Mutations in a minibinder against a Zooshikella flagellar basal-body/hook protein C-terminal domain-containing protein

Target sequence: MEVNNSLLYTGLSGMNRGRATVAEAAQDIASGTAVSEGSGDLATSIVELKEGQHLFEASAKVVNVADEMLGTLLDITA

Starting binder sequence: SSFEKLARYTLNIRLSRLDIAKALAEKRPDSPIAEQLEAMVKQIEADIATFEESVKKKMAKLEAAAHH

Predicted structure:
Amino acid sequence: MEVNNSLLYTGLSGMNRGRATVAEAAQDIASGTAVSEGSGDLATSIVELKEGQHLFEASAKVVNVADEMLGTLLDITA
Amino acid sequence: SSFEKLARYTLNIRLSRLDIAKALAEKRPDSPIAEQLEAMVKQIEADIATFEESVKKKMAKLEAAAHH
Repeated sequence: MEVNNSLLYTGLSGMNRGRATVAEAAQDIASGTAVSEGSGDLATSIVELKEGQHLFEASAKVVNVADEMLGTLLDITA
Repeated sequence: SSFEKLARYTLNIRLSRLDIAKALAEKRPDSPIAEQLEAMVKQIEADIATFEESVKKKMAKLEAAAHH
């Protein structure tokens, strides 16, 4: 089993999920579900923005590490 | 206004994600997932355009309500 390829696709999947979570929260904010100041729906949307961004950033680091490991392996075999 | 501040905060988060995705795609163009990273860049760009359009529509509604 190729662990580096598994890490690459795991990281990519997390980046996509983070992107989608942020996109949903952003649309909720823009569509007016959280139009009034102090709305509970607004607070929920902000938490989703932060959680989605965190997932995206963490997953991007996984992709970066996996890519570097794979690139190092390819350099050795060249 | 509170909405304008929230919309700017949201846009900054999405622009940060765009920068990260672009950096990863450019770092290793021969990566096995390079095409998928480029597709994600395009998806994030589309997400931003949709968001900006929705914000513009909402701002127009808020301005109309304030005039009445």

All structures and binding effects described here are computed, and none has been measured.

Step 1. Lys58His is predicted to be harmless but brings no clear gain, and is not kept. Lys58, in the binder's second helix, only grazes target Ala30 and Gly32. Histidine adds an equally faint touch on target Ser31, and binder Val55 comes against target Ala30, apparently too little to matter.

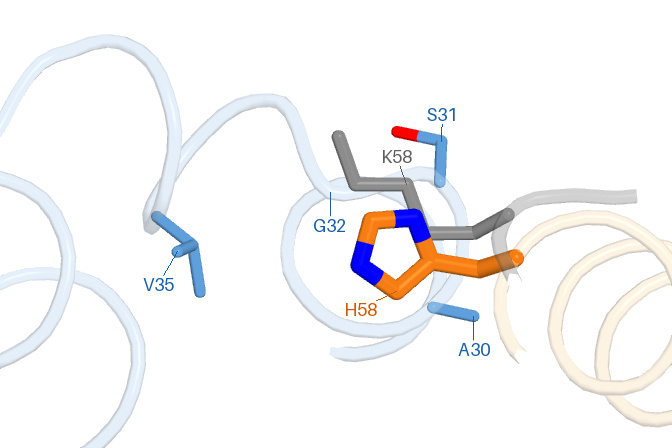
Lys58His near target Ala30, Ser31 and Gly32, with the old side chain in gray, the new one in orange and target residues in blue. The close-ups each come from a single predicted structure, whose polar contacts are dashed; only those that persist from model to model count as bonds in the text.

Step 2. For Arg28Gln+Met40Leu+Ile44Leu, the predicted effect is strongly negative, and the starting design stays. Arg28, in the binder's loop, lies against target Asp67. In the second helix, Met40 meets target Met15, Asn16 and Phe56, and Ile44 meets target Arg19 and Phe56. Leucine may fit poorly around Phe56, but the variant cannot be placed reliably and no single mutation can be blamed.

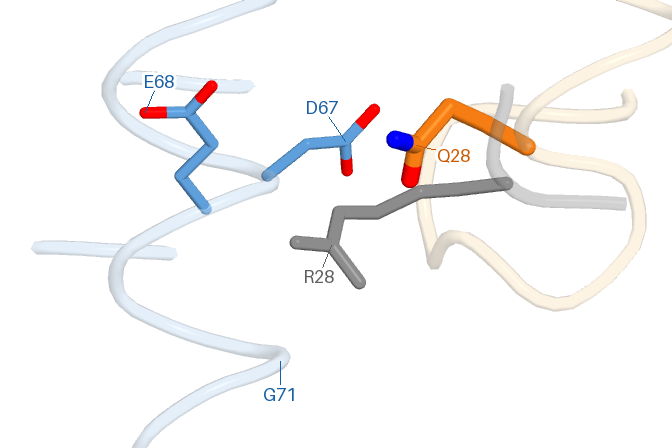
Arg28Gln overlaid on the earlier pose, near target Asp67 and Glu68.

Step 3. Ile13Phe+Leu24Asn+Phe51Ile is expected to be a much weaker binder, with no dependable pose, and is dropped. In the first helix, Ile13 contacts target Leu49 and Gln53, and Leu24 sits among target Met15, Ala60, Val63 and Asn64. Phe51, in the second, covers target Ala26 and Ala30. Three hydrophobic contacts change size or polarity together, and any could be responsible.

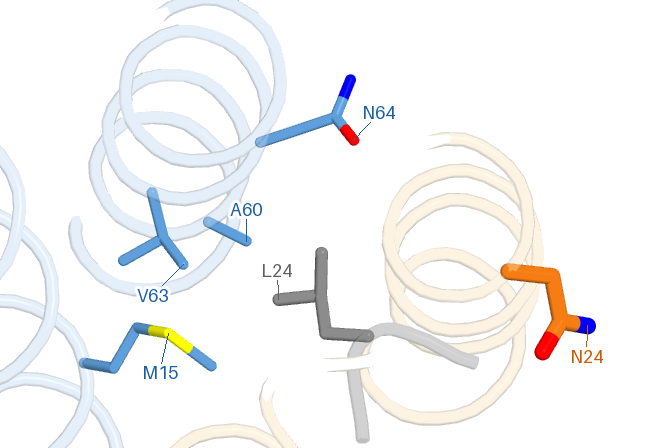
Leu24Asn overlaid on the earlier pose, among target Met15, Ala60, Val63 and Asn64.

Step 4. Leu24Arg is predicted to be very harmful and is discarded. With Leu24 alone replaced, no convincing complex forms. Its mostly nonpolar site around target Met15, Ala60 and Val63 probably cannot accommodate a long, charged side chain. A need for hydrophobic contact here would also fit the result with asparagine.

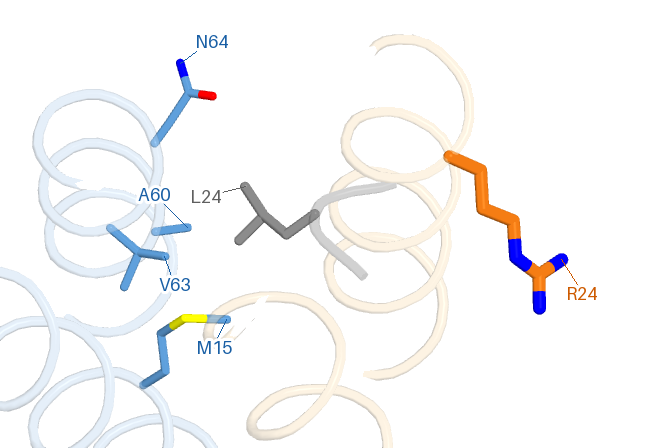
Leu24Arg overlaid on the earlier pose, near target Met15, Ala60, Val63 and Asn64.

Step 5. Ile20Gln+Ala23Glu+Lys58His is expected to enhance affinity and becomes the best design so far. In the first helix, Gln20 retains isoleucine's contact with target Phe56 and also reaches Ala60, while position 23 has no lasting contact before or after. His58 now rests against target Ser31 and Gly32, hydrogen bonding to the Ser31 backbone. Binder Val55 gains target Ala30, and binder Arg17 loses target Arg19 and Val22. Since Lys58His did little alone, the gain probably involves at least one of the other two mutations.

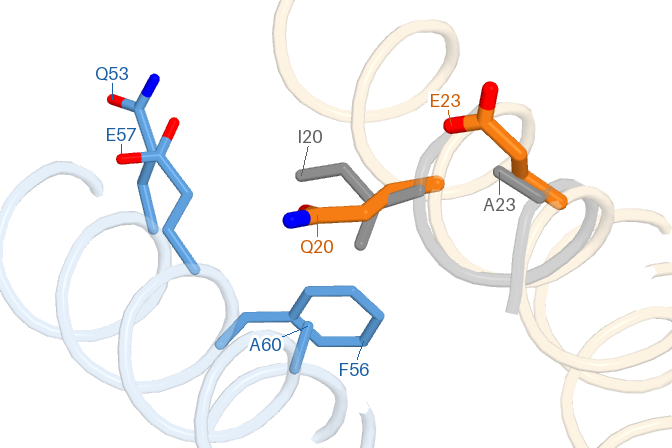
Ile20Gln+Ala23Glu, with target Gln53, Phe56, Glu57 and Ala60.

Step 6. Phe3Tyr+Ile13Leu+Met40Gln is expected to reduce affinity sharply and is not adopted. Phe3, near the binder's N terminus, touches target Ala30, Ile13 touches target Leu49 and Gln53, and Met40 touches target Met15, Asn16 and Phe56. Added polarity at 3 and 40 or altered branching at 13 could disturb this packing, but the pose is too uncertain to tell.

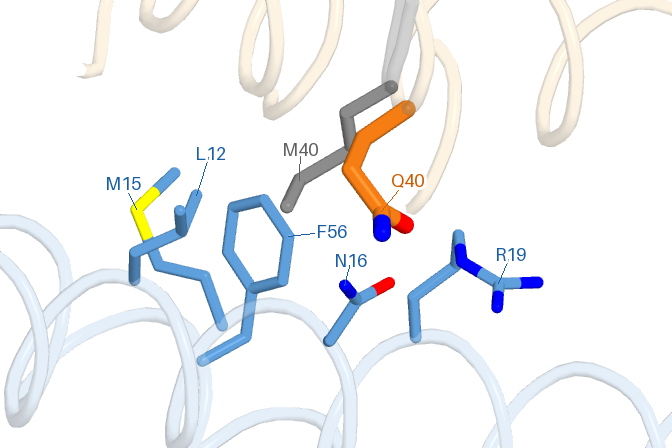
Met40Gln overlaid on the earlier pose, near target Met15, Asn16 and Phe56.

Step 7. With Lys27Asn+Arg28Gln+His58Gln, the predicted effect is heavily negative, and the mutations are set aside. Lys27, at the end of the first helix, hydrogen bonds to target Asn64 and forms a salt bridge with target Glu68. Arg28 pairs with target Asp67, and His58 bonds to the backbone of target Ser31. Removing two positive charges beside an acidic patch may be costly, although the variant has no reliable pose to confirm it.

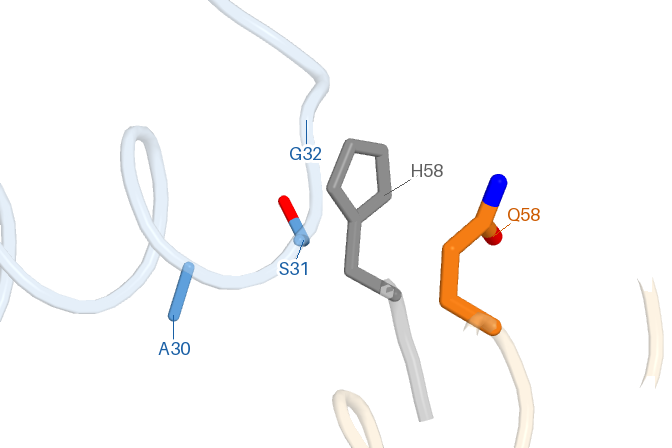
His58Gln overlaid on the earlier pose, beside target Ala30, Ser31 and Gly32.

Step 8. Val55Ala is predicted to be very harmful to this design, so valine stays. Val55 leans on target Ala30 from the second helix, and with alanine the binder finds no well-defined position. One small contact does not readily explain so large a loss.

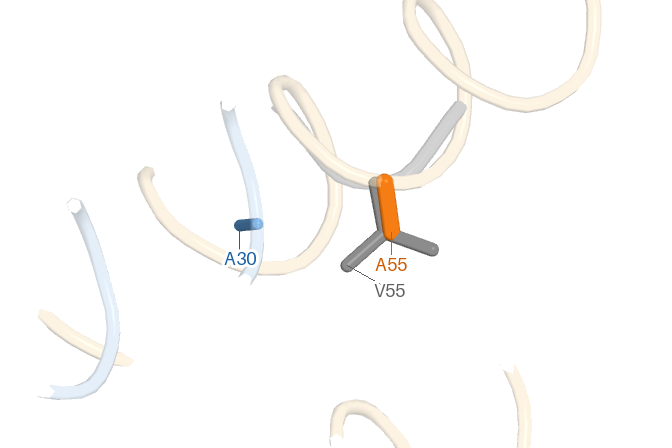
Val55Ala overlaid on the earlier pose, opposite target Ala30.

Step 9. Ser54Ala is expected to leave affinity about the same and is not kept. Ser54, in the second helix, hydrogen bonds to target Gln27 and contacts target Ala30. Alanine loses the bond and only brushes Ala30, which suggests that the hydroxyl contributes little.

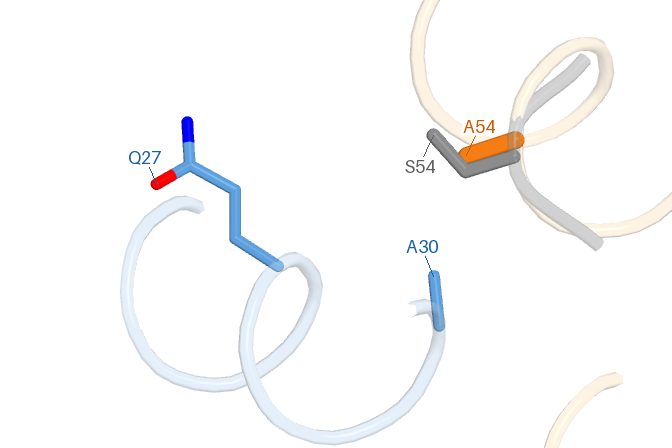
Ser54Ala beside target Gln27 and Ala30.

Step 10. Tyr9Glu is expected to give a far weaker binder and is rejected. Binder Tyr9, in the first helix, lies against target Leu49, whereas glutamate holds no steady contact. The binder shifts, separating its Ile13 from target Leu49 and its Gln20 from target Ala60, and breaking the salt bridge between its Arg28 and target Asp67. A carboxylate is probably a poor substitute for a ring against leucine.

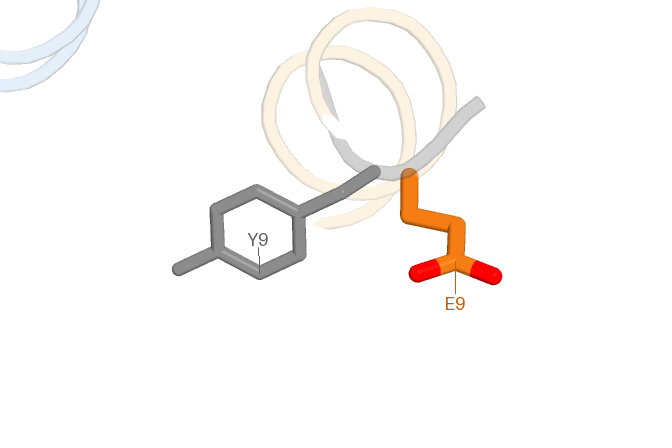
Tyr9Glu, with the old binder overlaid on the new pose and no target residue close enough to draw.

Step 11. For Asp47Pro, the predicted effect is severely negative, and aspartate is retained. Asp47 forms a salt bridge with target Arg19 from the middle of the second helix. Proline removes the charge and cannot donate a backbone hydrogen bond, so it may also distort the helix. Without a trustworthy pose, these causes cannot be separated.

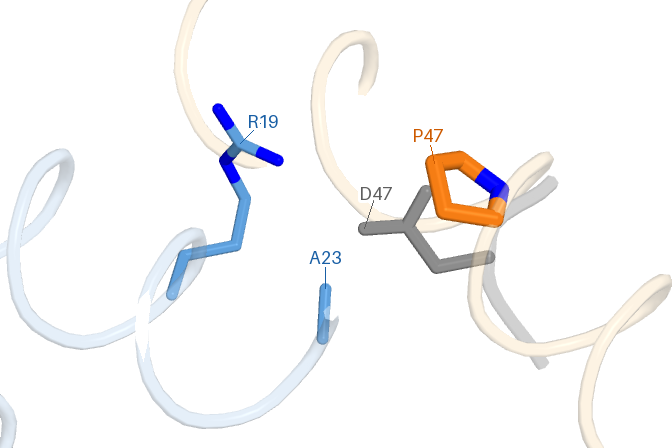
Asp47Pro overlaid on the earlier pose, near target Arg19 and Ala23.

Step 12. Pro32Asp is expected to reduce affinity greatly and is discarded. Pro32, in the binder's loop, nestles against target Leu8 and Leu70, while the aspartate variant cannot be positioned with confidence. The mutation would put a charge beside two leucines and may loosen a turn that proline holds rigid.

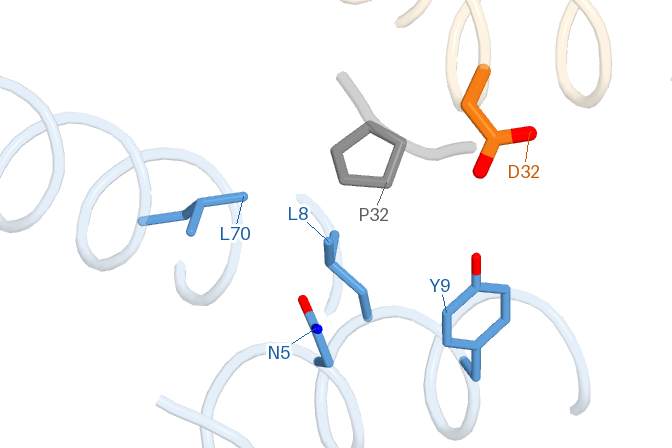
Pro32Asp overlaid on the earlier pose, near target Leu8 and Leu70.

Step 13. Leu6Ile+Arg17Ile+Ser54Ala is predicted to be helpful, and all three mutations pass into the best design so far. In the first helix, position 6 keeps target Ile29 and trades target Ile46 for Leu42. Arg17 had contacted target Gln53 and Phe56 and paired with Glu57, while Ile17 sits against target Val22 and Phe56. Binder Gln20 leaves target Phe56 and Ala60 to hydrogen bond with Glu57. Ala54 gives up the bond to target Gln27, and His58 loses its bond to target Ser31. Ser54Ala was neutral alone, so better nonpolar packing at 17 or 6 is the likelier explanation, though neither is isolated.

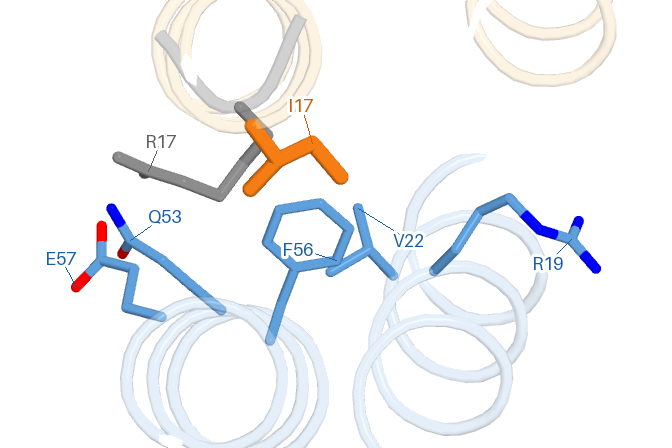
Arg17Ile among target Val22, Gln53, Phe56 and Glu57.

Step 14. Thr10Phe+Leu37Phe+Asp47Phe is expected to be a much weaker binder and is not carried forward. Thr10, in the first helix, fits against target Ala26 and Leu49. In the second, Leu37 meets target Met15 and Asp47 pairs with target Arg19. No credible pose remains, perhaps because three large rings crowd the interface or because, as with proline at 47, the salt bridge is lost.

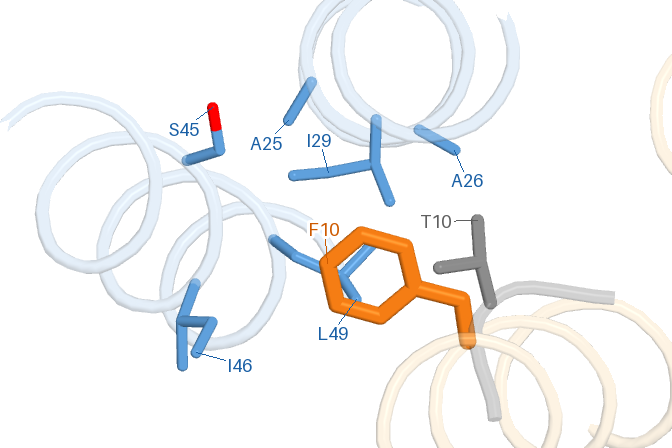
Thr10Phe near target Ala26, Ile29 and Leu49.

Step 15. For Arg14Leu, the predicted effect is positive, and the variant becomes the best design so far. Arg14, in the first helix, stretches over target Val22, Ala23 and Ala26 without a salt bridge. Leucine touches only Val22, while binder Asp47 gains contact with target Ala23. This nonpolar patch probably prefers a compact hydrophobic side chain to an unpaired charge, even one that reaches further.

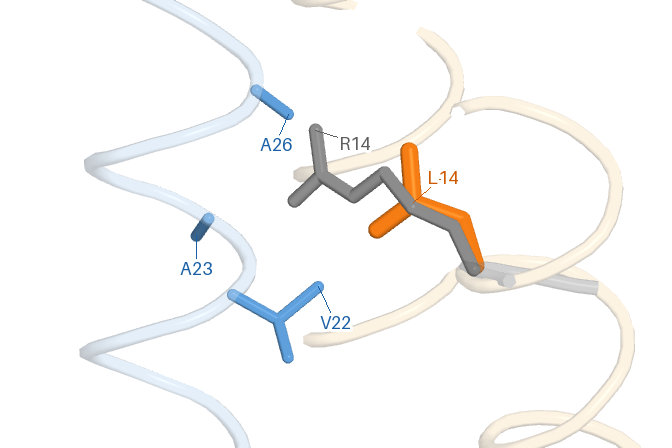
Arg14Leu facing target Val22, Ala23 and Ala26.

Step 16. Tyr9Phe is predicted to be harmless, without clear benefit, so tyrosine stays. Phenylalanine preserves the contact with target Leu49 and adds target Lys50. Together with the glutamate result, this suggests that the ring matters and its hydroxyl does not.

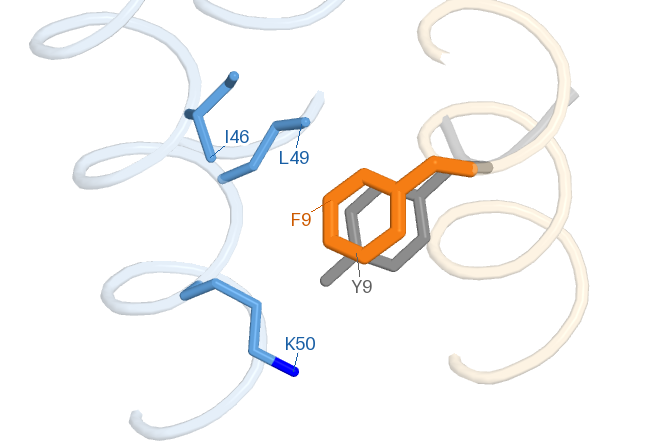
Tyr9Phe beside target Leu49 and Lys50.

Step 17. Val55Ala, now made in the design from step 15, is expected to leave affinity essentially unchanged and is not kept. The contact with target Ala30 becomes faint. The contrast with step 8 suggests that the need for valine depends on the rest of the binder, and the intervening mutations may have made the interface more tolerant.

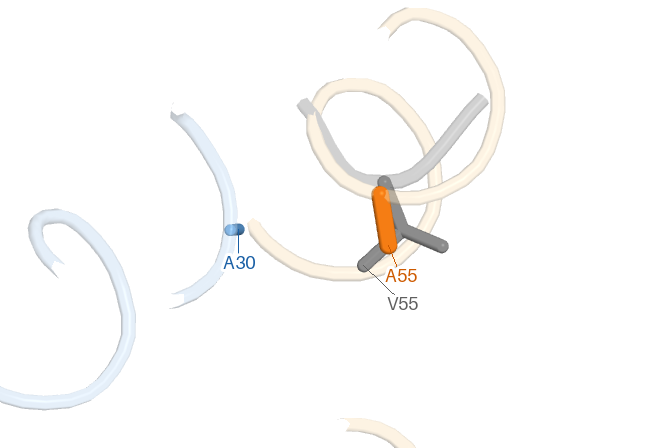
Val55Ala next to target Ala30.

Step 18. For Arg28Leu, the predicted effect is neutral, and arginine remains. Leucine still touches target Asp67 from the loop but cannot form the salt bridge. Binder Lys27 also loses its pairing with target Glu68, and binder Leu24 its contact with target Asn64. These salt bridges thus appear dispensable in this design, which cautions against blaming steps 2 and 7 on lost charge alone.

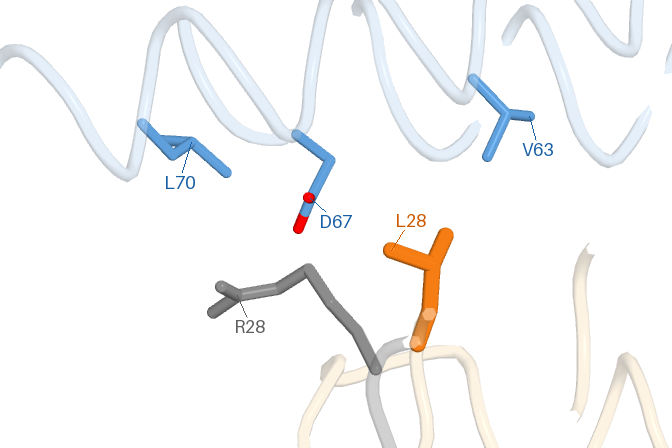
Arg28Leu near target Val63, Asp67 and Leu70.

The best design overall comes from step 15 and carries Leu6Ile+Arg14Leu+Arg17Ile+Ile20Gln+Ala23Glu+Ser54Ala+Lys58His. It is expected to be a much stronger binder than the starting design, and its interface is modelled with confidence.

Final binder sequence: SSFEKIARYTLNILLSILDQAKELAEKRPDSPIAEQLEAMVKQIEADIATFEEAVKKHMAKLEAAAHH

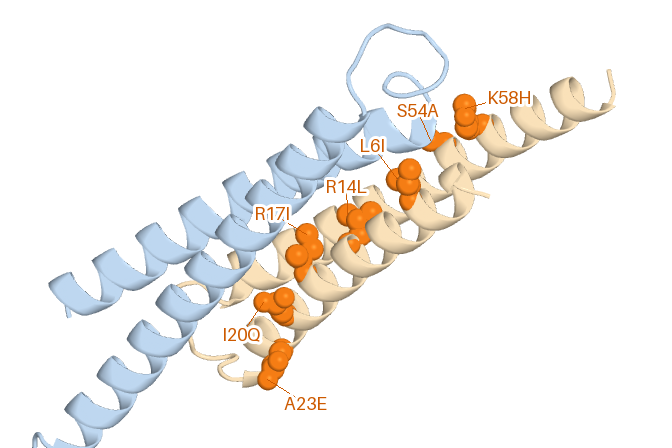
The final complex, with the target in pale blue, the binder in pale orange and side chains that differ from the start as orange spheres.

Against this target, the predictions favor hydrophobic side chains of well-matched size along both binder helices and the loop. The clearest preferences, from single mutations, are leucine at binder position 14 against target Val22, leucine at 24 among target Met15, Ala60 and Val63, an aromatic ring at 9 against target Leu49, and proline at 32 against target Leu8. Changed only in groups, Ile6, Thr10, Ile13, Ile17, Leu37, Met40, Ile44 and Phe51 are less certain individually. Together they cover a largely nonpolar surface that includes target Met15, Val22, Ala26, Ile29, Leu49 and Phe56.

Polar residues are favored where they have partners, with binder Asp47 at target Arg19 and binder Gln20 at target Glu57, although neither bond is tested in isolation. Binder positions 28, 54, 55 and 58 accept some substitutions, depending on the surrounding sequence. The predictions disfavor charges at 9, 14, 24 and 32, proline within the second helix at 47, and reshaping several core contacts at once.